Fitting a Helical Minibinder to an XRE Family Regulator

A tryptophan looks out from one of the target's helices, with greasy side chains from the neighbouring strands and loops gathered around it. The target is an XRE family transcriptional regulator from Muribaculaceae, possibly just one domain of it, and our binder is a helical protein of 89 residues. Every structure and binding effect we discuss is predicted by computation; none is measured.

Here is the target: MFTYKFYVKMSKNNTLMFRITNNRKKAELALGFRISEEELTDILSGSPGQKNRQLASLVFIWQGKIESIKLDLLKDMNATQDPKEIKIFT

And here is the starting binder: SLSNLSKSERSLIAIFAIALIVKLPSVLASRGLMSRVDEVTSQVLRAAKRAKSPLDFLDSVERIAKKNGLYTDAVEESLKEFRELAKKQ

Predicted structure:
Amino acid sequence: MFTYKFYVKMSKNNTLMFRITNNRKKAELALGFRISEEELTDILSGSPGQKNRQLASLVFIWQGKIESIKLDLLKDMNATQDPKEIKIFT
Amino acid sequence: SLSNLSKSERSLIAIFAIALIVKLPSVLASRGLMSRVDEVTSQVLRAAKRAKSPLDFLDSVERIAKKNGLYTDAVEESLKEFRELAKKQ
């Protein structure tokens, strides 16, 4: 199961971070934006302040793409490689 | 292909791919190049599906970033961190 989170790392000058987890593996990285925790909460709840409207739009686009990509990758991760293998076991 | 890799290796490639598909378009967006987001996303996904290992995938993403003018210091740092994670497997 893939889970992801956008969060603010205050110890890194309020840097917007992204984290993704699957099968006990985790990856994190900085996205190059500085915002407060309150600003991020407002973005994620759909009520961004005026100065954050462009970032809010980008976050929405990322969330949609992540969901589509999760499905695409899960198909390849779980797919049987060889149709002959499938026939043998059915 | 992903089917020739362990479950651990496939998971690592998948989380790296998703994280980098968020990271690389953030660089494009900061430059007003949103029209290129889908193409770069597709390039990263194809690399993930063809990867021979997590490290091979990260090498492919470095090449994609360089080819597209996206190989910033921040992207280089992220790839370095992901390579270290892959080596601990």

That tryptophan is the target's Trp62. The binder lays its first helix along the hydrophobic surface running from there toward the target's Phe2 and Met77, while its second and fourth helices add contacts on either side. Each round mutates the current lead, which to begin with is the starting binder.

We begin with Ala14 to Arg, in the binder's first helix, where the alanine rests against the target's Phe2. The mutant is predicted to bind worse. Arginine keeps that contact and reaches the target's Leu73 and Met77, but the binder's Leu45 loses Leu73. A long, charged side chain probably fits poorly among these nonpolar neighbours.

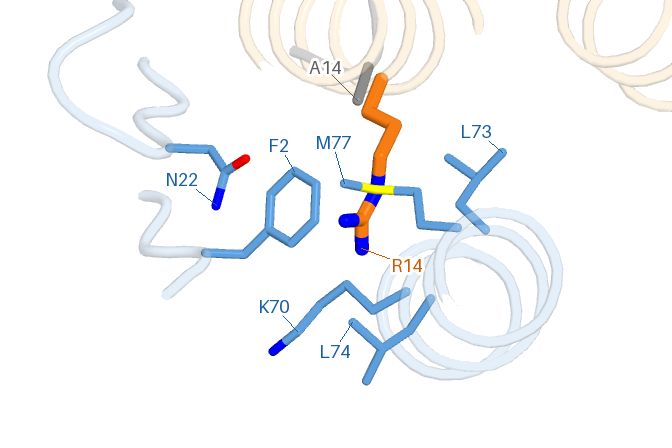
Ala14 to Arg near the target's Phe2, Leu73 and Met77, with the old side chain gray, the new one orange and target residues blue. Each close-up shows one of several predicted models, with close polar atoms joined by dashes; the text counts only contacts that most of the models share.

Next, at the same spot against the target's Phe2, comes Ala14 to Asp. This is predicted to weaken binding greatly. Aspartate finds no steady contact, and the binder's Arg10, Ile15 and Ile18 each lose some packing. Either charge seems unwelcome here, and aspartate lacks even arginine's greasy stem.

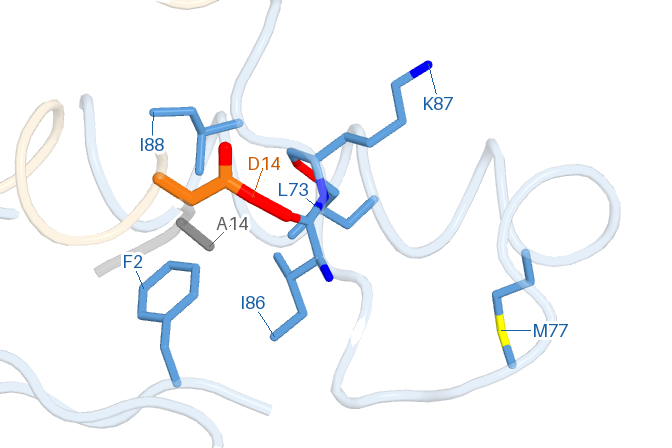
Ala14 to Asp, with the target's Phe2, Leu73 and Met77.

Now we pair Lys23 to Val with Gln89 to Trp. The first-helix lysine lies on the target's Leu29 and hydrogen-bonds to the backbone of its Ala30; the terminal glutamine touches and hydrogen-bonds to the target's Lys25. Predicted binding is far worse, and no reliable bound arrangement emerges. Losing those hydrogen bonds could be the cause, but we cannot separate the mutations.

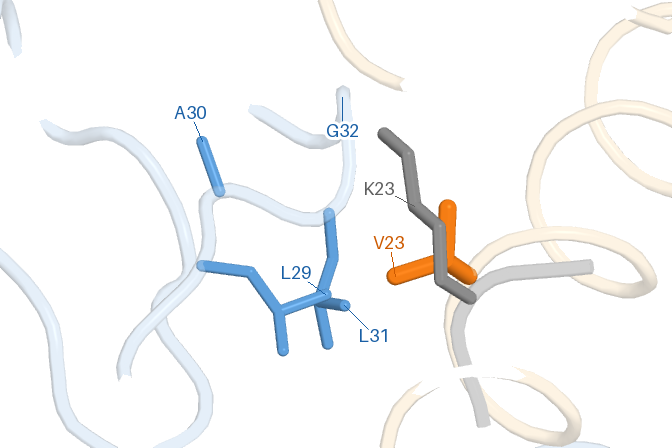
Lys23 to Val beside the target's Leu29, Ala30 and Leu31.

The following round combines Asn4 to Asp with Val22 to Leu. Asn4, in the binder's opening loop, only grazes the target's Gln81, while Val22, in the first helix, nestles among the target's Phe18, Leu31, Trp62 and Ile66. The pair is predicted to bind much worse. Asp4 has no stable partner, and Leu22 keeps the valine's contacts while adding the target's Phe6. Leucine may crowd the pocket, though the new charge could also matter.

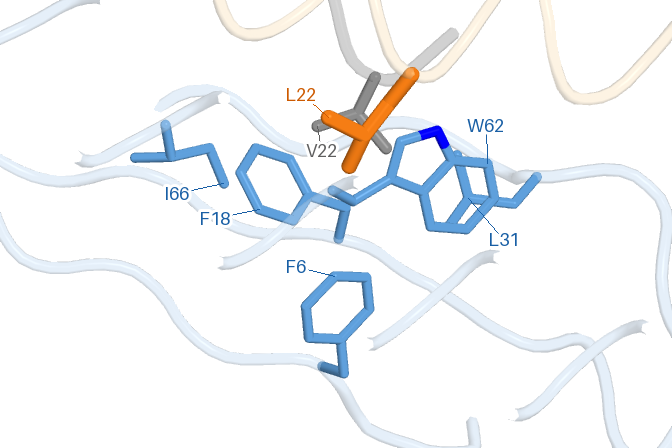
Val22 to Leu among the target's Phe6, Phe18, Leu31, Trp62 and Ile66.

Then we have Ser3 to Ala and Lys7 to Pro. Ser3, in the opening loop, leans on the target's Gln81 and hydrogen-bonds to it through the backbone; Lys7, early in the first helix, meets the target's Asn23. Together they are predicted to strengthen binding, and this becomes the current lead. The new residues touch the target only lightly, but the binder's Leu2 now contacts the target's Met77 and makes a backbone hydrogen bond with its Asp76. The benefit may come from repositioning the loop.

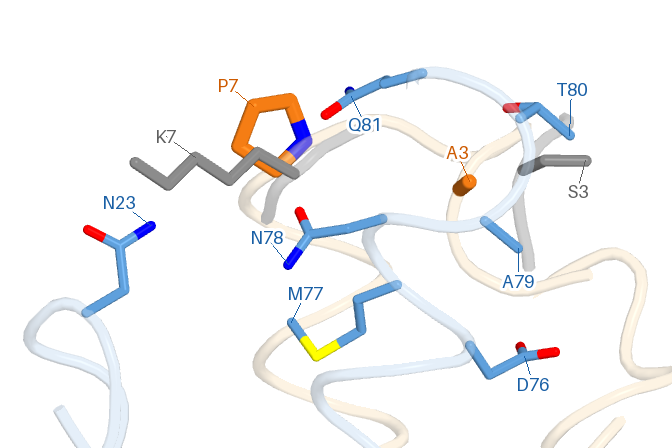
Ser3 to Ala and Lys7 to Pro, with the target's Asn23, Asp76, Met77 and Gln81.

On this lead we make Val22 to Leu and Ser26 to Ala, a helical turn apart, both at residues touching the target's Trp62. The design is predicted to bind far worse. Leucine again reaches the target's Phe6 and alanine stays on Trp62, but the binder's Leu2 loses its hydrogen bond and its Ser11 loses packing. Suspicion falls on leucine, which is common to two losses.

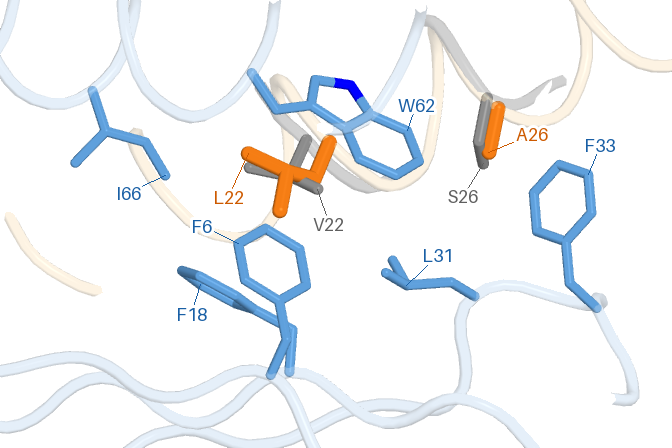
Val22 to Leu and Ser26 to Ala, with the target's Phe6, Phe18 and Trp62.

Next are Ala3 to Met and Phe82 to Leu. Ala3 brushes the target's Asp76, Met77 and Ala79, and Phe82, on the fourth helix, covers the target's Ala27 and Leu29. We see a large predicted weakening of binding. Methionine holds no contact, leucine hardly reaches Ala27, and the binder shifts on the target. The aromatic ring may be needed to cover that strand, although both mutations are suspects.

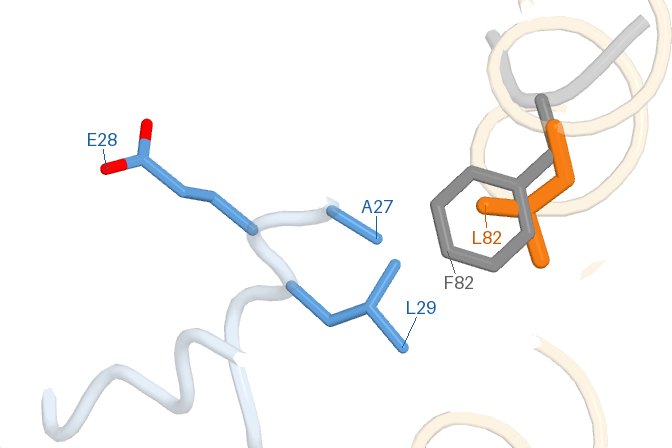
Phe82 to Leu opposite the target's Ala27, Glu28 and Leu29.

Consider Ser26 to Gly on its own, where the serine sits against the target's Trp62. It is predicted to weaken binding sharply. Glycine scarcely touches the ring, and contacts from the binder's Leu2 and Ser11 disappear. Having no side chain, it probably both leaves a gap and loosens the helix.

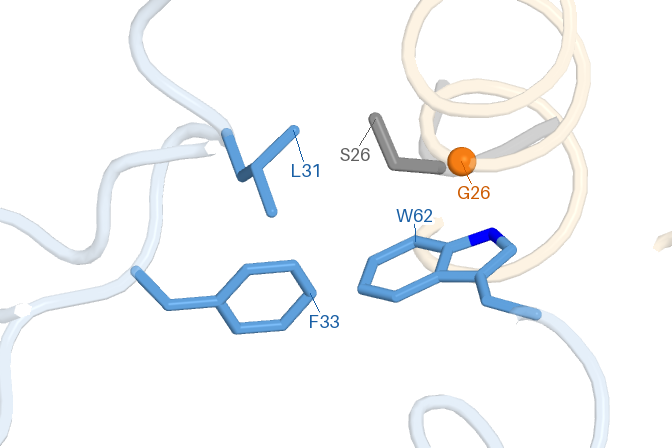
Ser26 to Gly, with the target's Leu31, Phe33 and Trp62.

Now take Val22 to Ala with Lys49 to Leu. The valine occupies the pocket beside the target's Trp62; the second-helix lysine forms a salt bridge with the target's Asp72 and touches its Asp76. This combination is predicted to bind far worse, with no dependable placement on the target. An underfilled pocket, a missing salt bridge or both could be responsible.

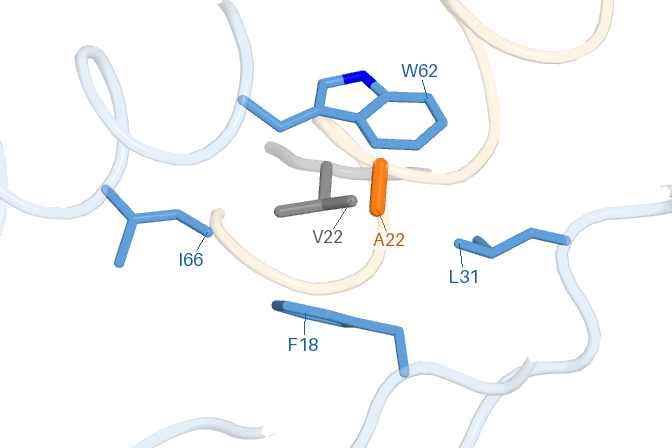
Val22 to Ala amid the target's Phe18, Leu31, Trp62 and Ile66.

We return to the serine against the target's Trp62, with Ser26 to Ala alone. Predicted binding is essentially unchanged, and the lead stands. Alanine maintains the contact, so a small side chain seems sufficient and the hydroxyl dispensable. That points to Leu22 as the trouble when these two were paired.

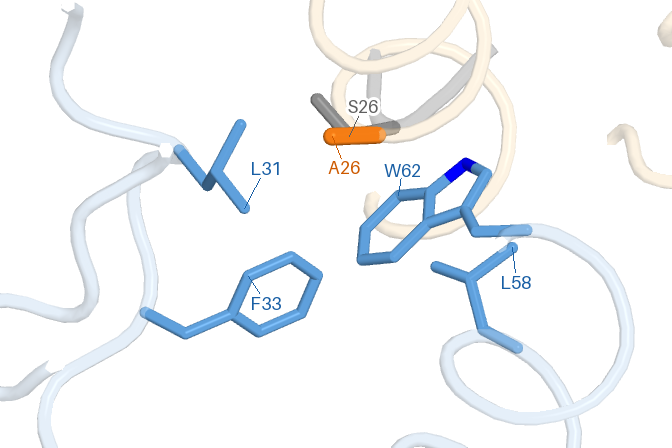
Ser26 to Ala, with the target's Leu31, Leu58 and Trp62.

The next round brings Ile21 to Thr, Ser26 to Ala and Ser30 to Gln, all in the first helix. Ile21 touches the target's Ile69, Ser26 its Trp62, and Ser30 nothing consistently. The trio is predicted to bind better, and all three enter the current lead. Thr21 and Ala26 preserve the old contacts, while Gln30 hydrogen-bonds to the backbone of the target's Gly32 and lies against its Phe33. Glutamine's reach is an appealing explanation, but Thr21 may contribute too.

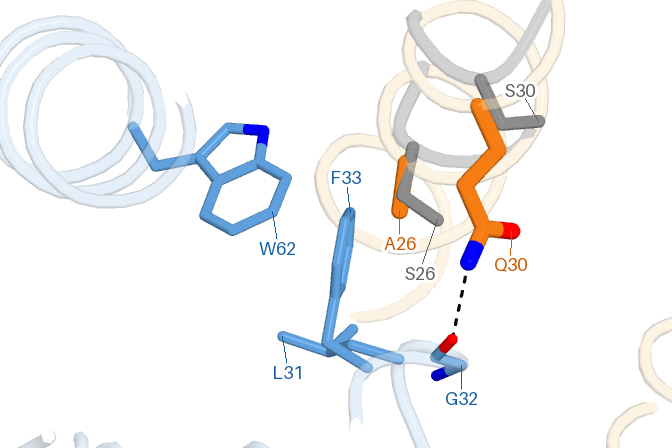
Ser26 to Ala and Ser30 to Gln, with the target's Gly32, Phe33 and Trp62.

From there we try Ala3 to Trp, Arg10 to Trp and Met34 to Leu. Ala3 and the first helix's Arg10 both rest on the target's Met77, and Met34, in the second helix, on its Leu58. These changes are predicted to weaken binding. Trp10 contacts the target's Asp76 and Met77, but Trp3 finds no partner, Leu34 only skims the surface, and the binder's Ser1 and Leu2 lose their hydrogen bonds to Asp76. The bulky rings may displace the opening loop.

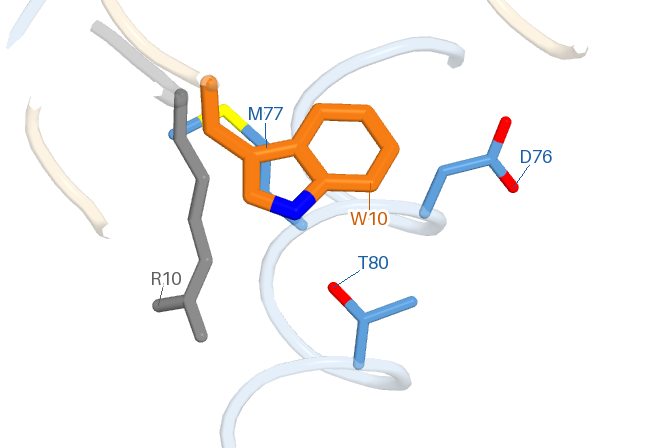
Arg10 to Trp by the target's Asp76, Met77 and Thr80.

Then come Gln30 to Gly and Met34 to Gln, replacing the residues that engage the target's Gly32 and Phe33, and its Leu58, respectively. The result is predicted to bind much worse. Neither newcomer keeps a steady contact. Glycine cannot reach the loop, and polar glutamine is a poor partner for leucine, so this end of the interface probably loses its grip.

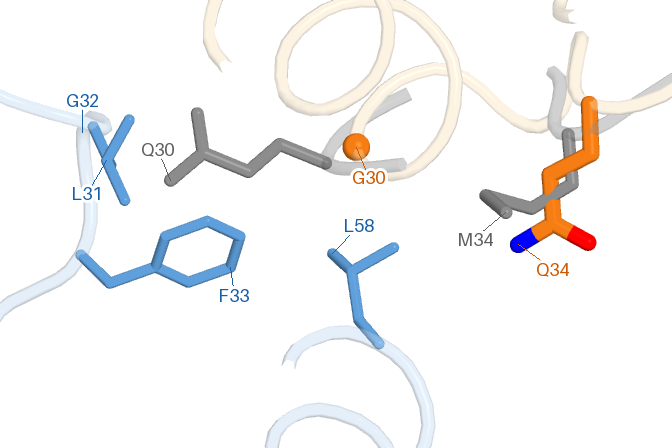
Gln30 to Gly and Met34 to Gln, with the target's Gly32, Phe33 and Leu58.

Now for Ile15 to Val, Val22 to Leu and Phe82 to Met. Ile15, in the first helix, spans the target's Phe2 and its hairpin from Ile20 to Ala27; Val22 sits by the target's Trp62, and Phe82 covers its Ala27 to Leu29. Binding is predicted to weaken greatly. The binder shifts, with Val15 leaving the hairpin, Met82 moving to the target's Phe89, and Leu22 again reaching its Phe6. Even conservative hydrophobic swaps appear to upset the fit, though we cannot apportion the damage.

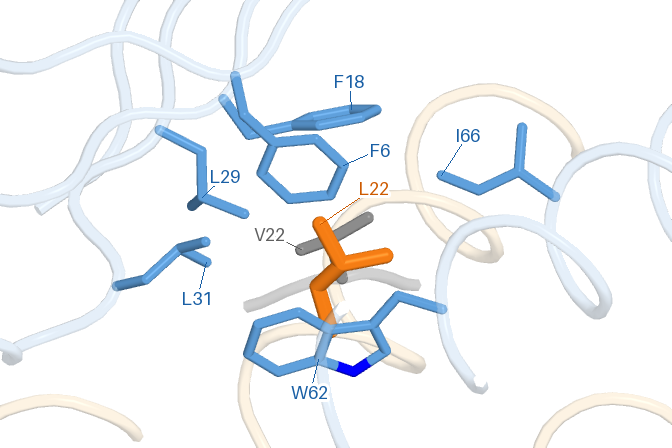
Val22 to Leu, with the target's Phe6, Phe18, Leu29 and Trp62.

We turn to Ser8 to Asp, early in the first helix, where the serine hydrogen-bonds to the target's Lys25. The mutant is predicted to bind about as well as the lead, which stays in place. Aspartate touches the lysine and forms a salt bridge with it, perhaps just trading one polar interaction for another of similar worth.

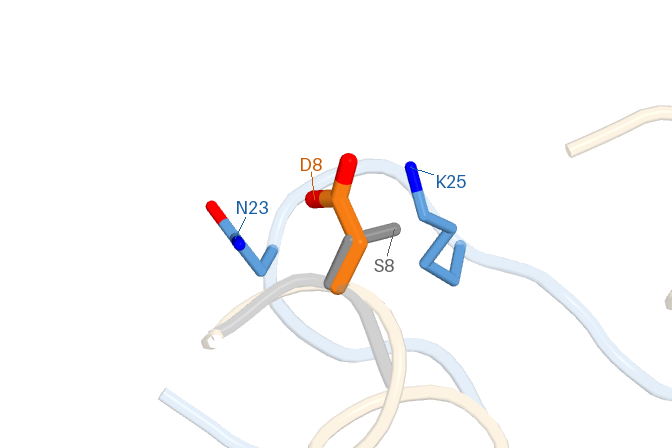
Ser8 to Asp near the target's Asn23 and Lys25.

Next is Ala17 to Met, at a first-helix residue that just grazes the target's Leu73. The prediction is for weaker binding. Methionine does settle on Leu73, and a few contacts appear elsewhere, but the binder's Ser1 and Leu2 lose their hold on the target's Asp76 and Met77. The added bulk may push the opening loop aside.

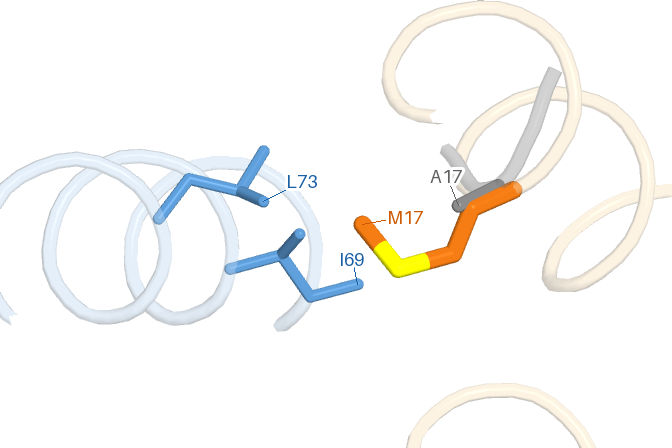
Ala17 to Met beside the target's Ile69 and Leu73.

Now we make Pro25 to Thr, at a proline within the first helix that only brushes the target's Trp62. This mutation is predicted to strengthen binding, and we keep it. Threonine hydrogen-bonds to the tryptophan, and the binder's Ile18 moves its contact from the target's Leu73 to Ile69. The new bond probably helps, as may restoring the backbone NH that proline lacks.

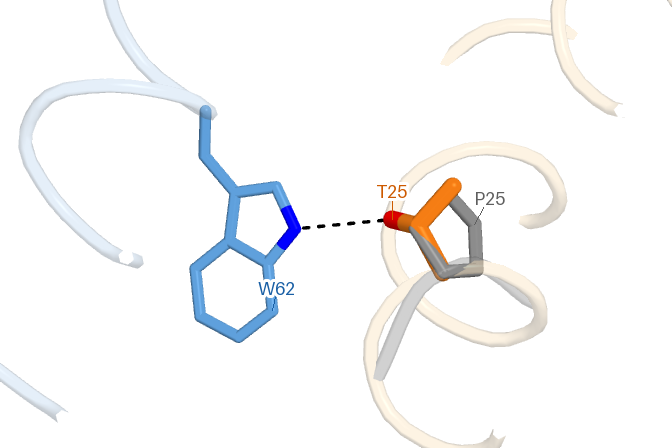
Pro25 to Thr next to the target's Trp62.

That gives us the best design overall, carrying Ser3 to Ala, Lys7 to Pro, Ile21 to Thr, Pro25 to Thr, Ser26 to Ala and Ser30 to Gln. It is predicted to bind far better than the starting binder, with a confidently modelled interface.

Its sequence is: SLANLSPSERSLIAIFAIALTVKLTAVLAQRGLMSRVDEVTSQVLRAAKRAKSPLDFLDSVERIAKKNGLYTDAVEESLKEFRELAKKQ

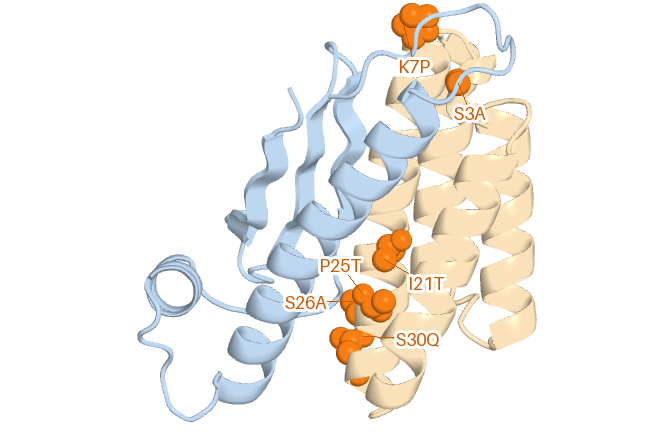
The final complex, with the target pale blue, the binder pale orange and the side chains that differ from the start as orange spheres.

So what does this target want? The predictions favor a helix with a closely fitted hydrophobic face. On the binder, that means Ile15 against the hairpin, Ile18 and Ala19 over the target's Phe18, and valine at position 22, flanked by an aromatic Phe82 and by Met34. Around the target's Trp62, they favor a hydrogen-bonding Thr25, a small serine or alanine at 26, and Gln30 reaching the adjacent loop.

At the edges, the favored designs retain the binder's Lys23 for the target's Ala30 backbone, Asp38 and Lys49 for salt bridges to the target's Lys65 and Asp72, and an opening loop lying on its Asp76 and Met77. Several of these preferences rest on combined mutations or on modelled contacts alone. The predictions argue against charge at binder position 14, extra bulk at 17, leucine at 22 and glycine at 26, and they suggest caution with large residues at 3. An added contact seems to help only when the rest of the interface can accommodate it.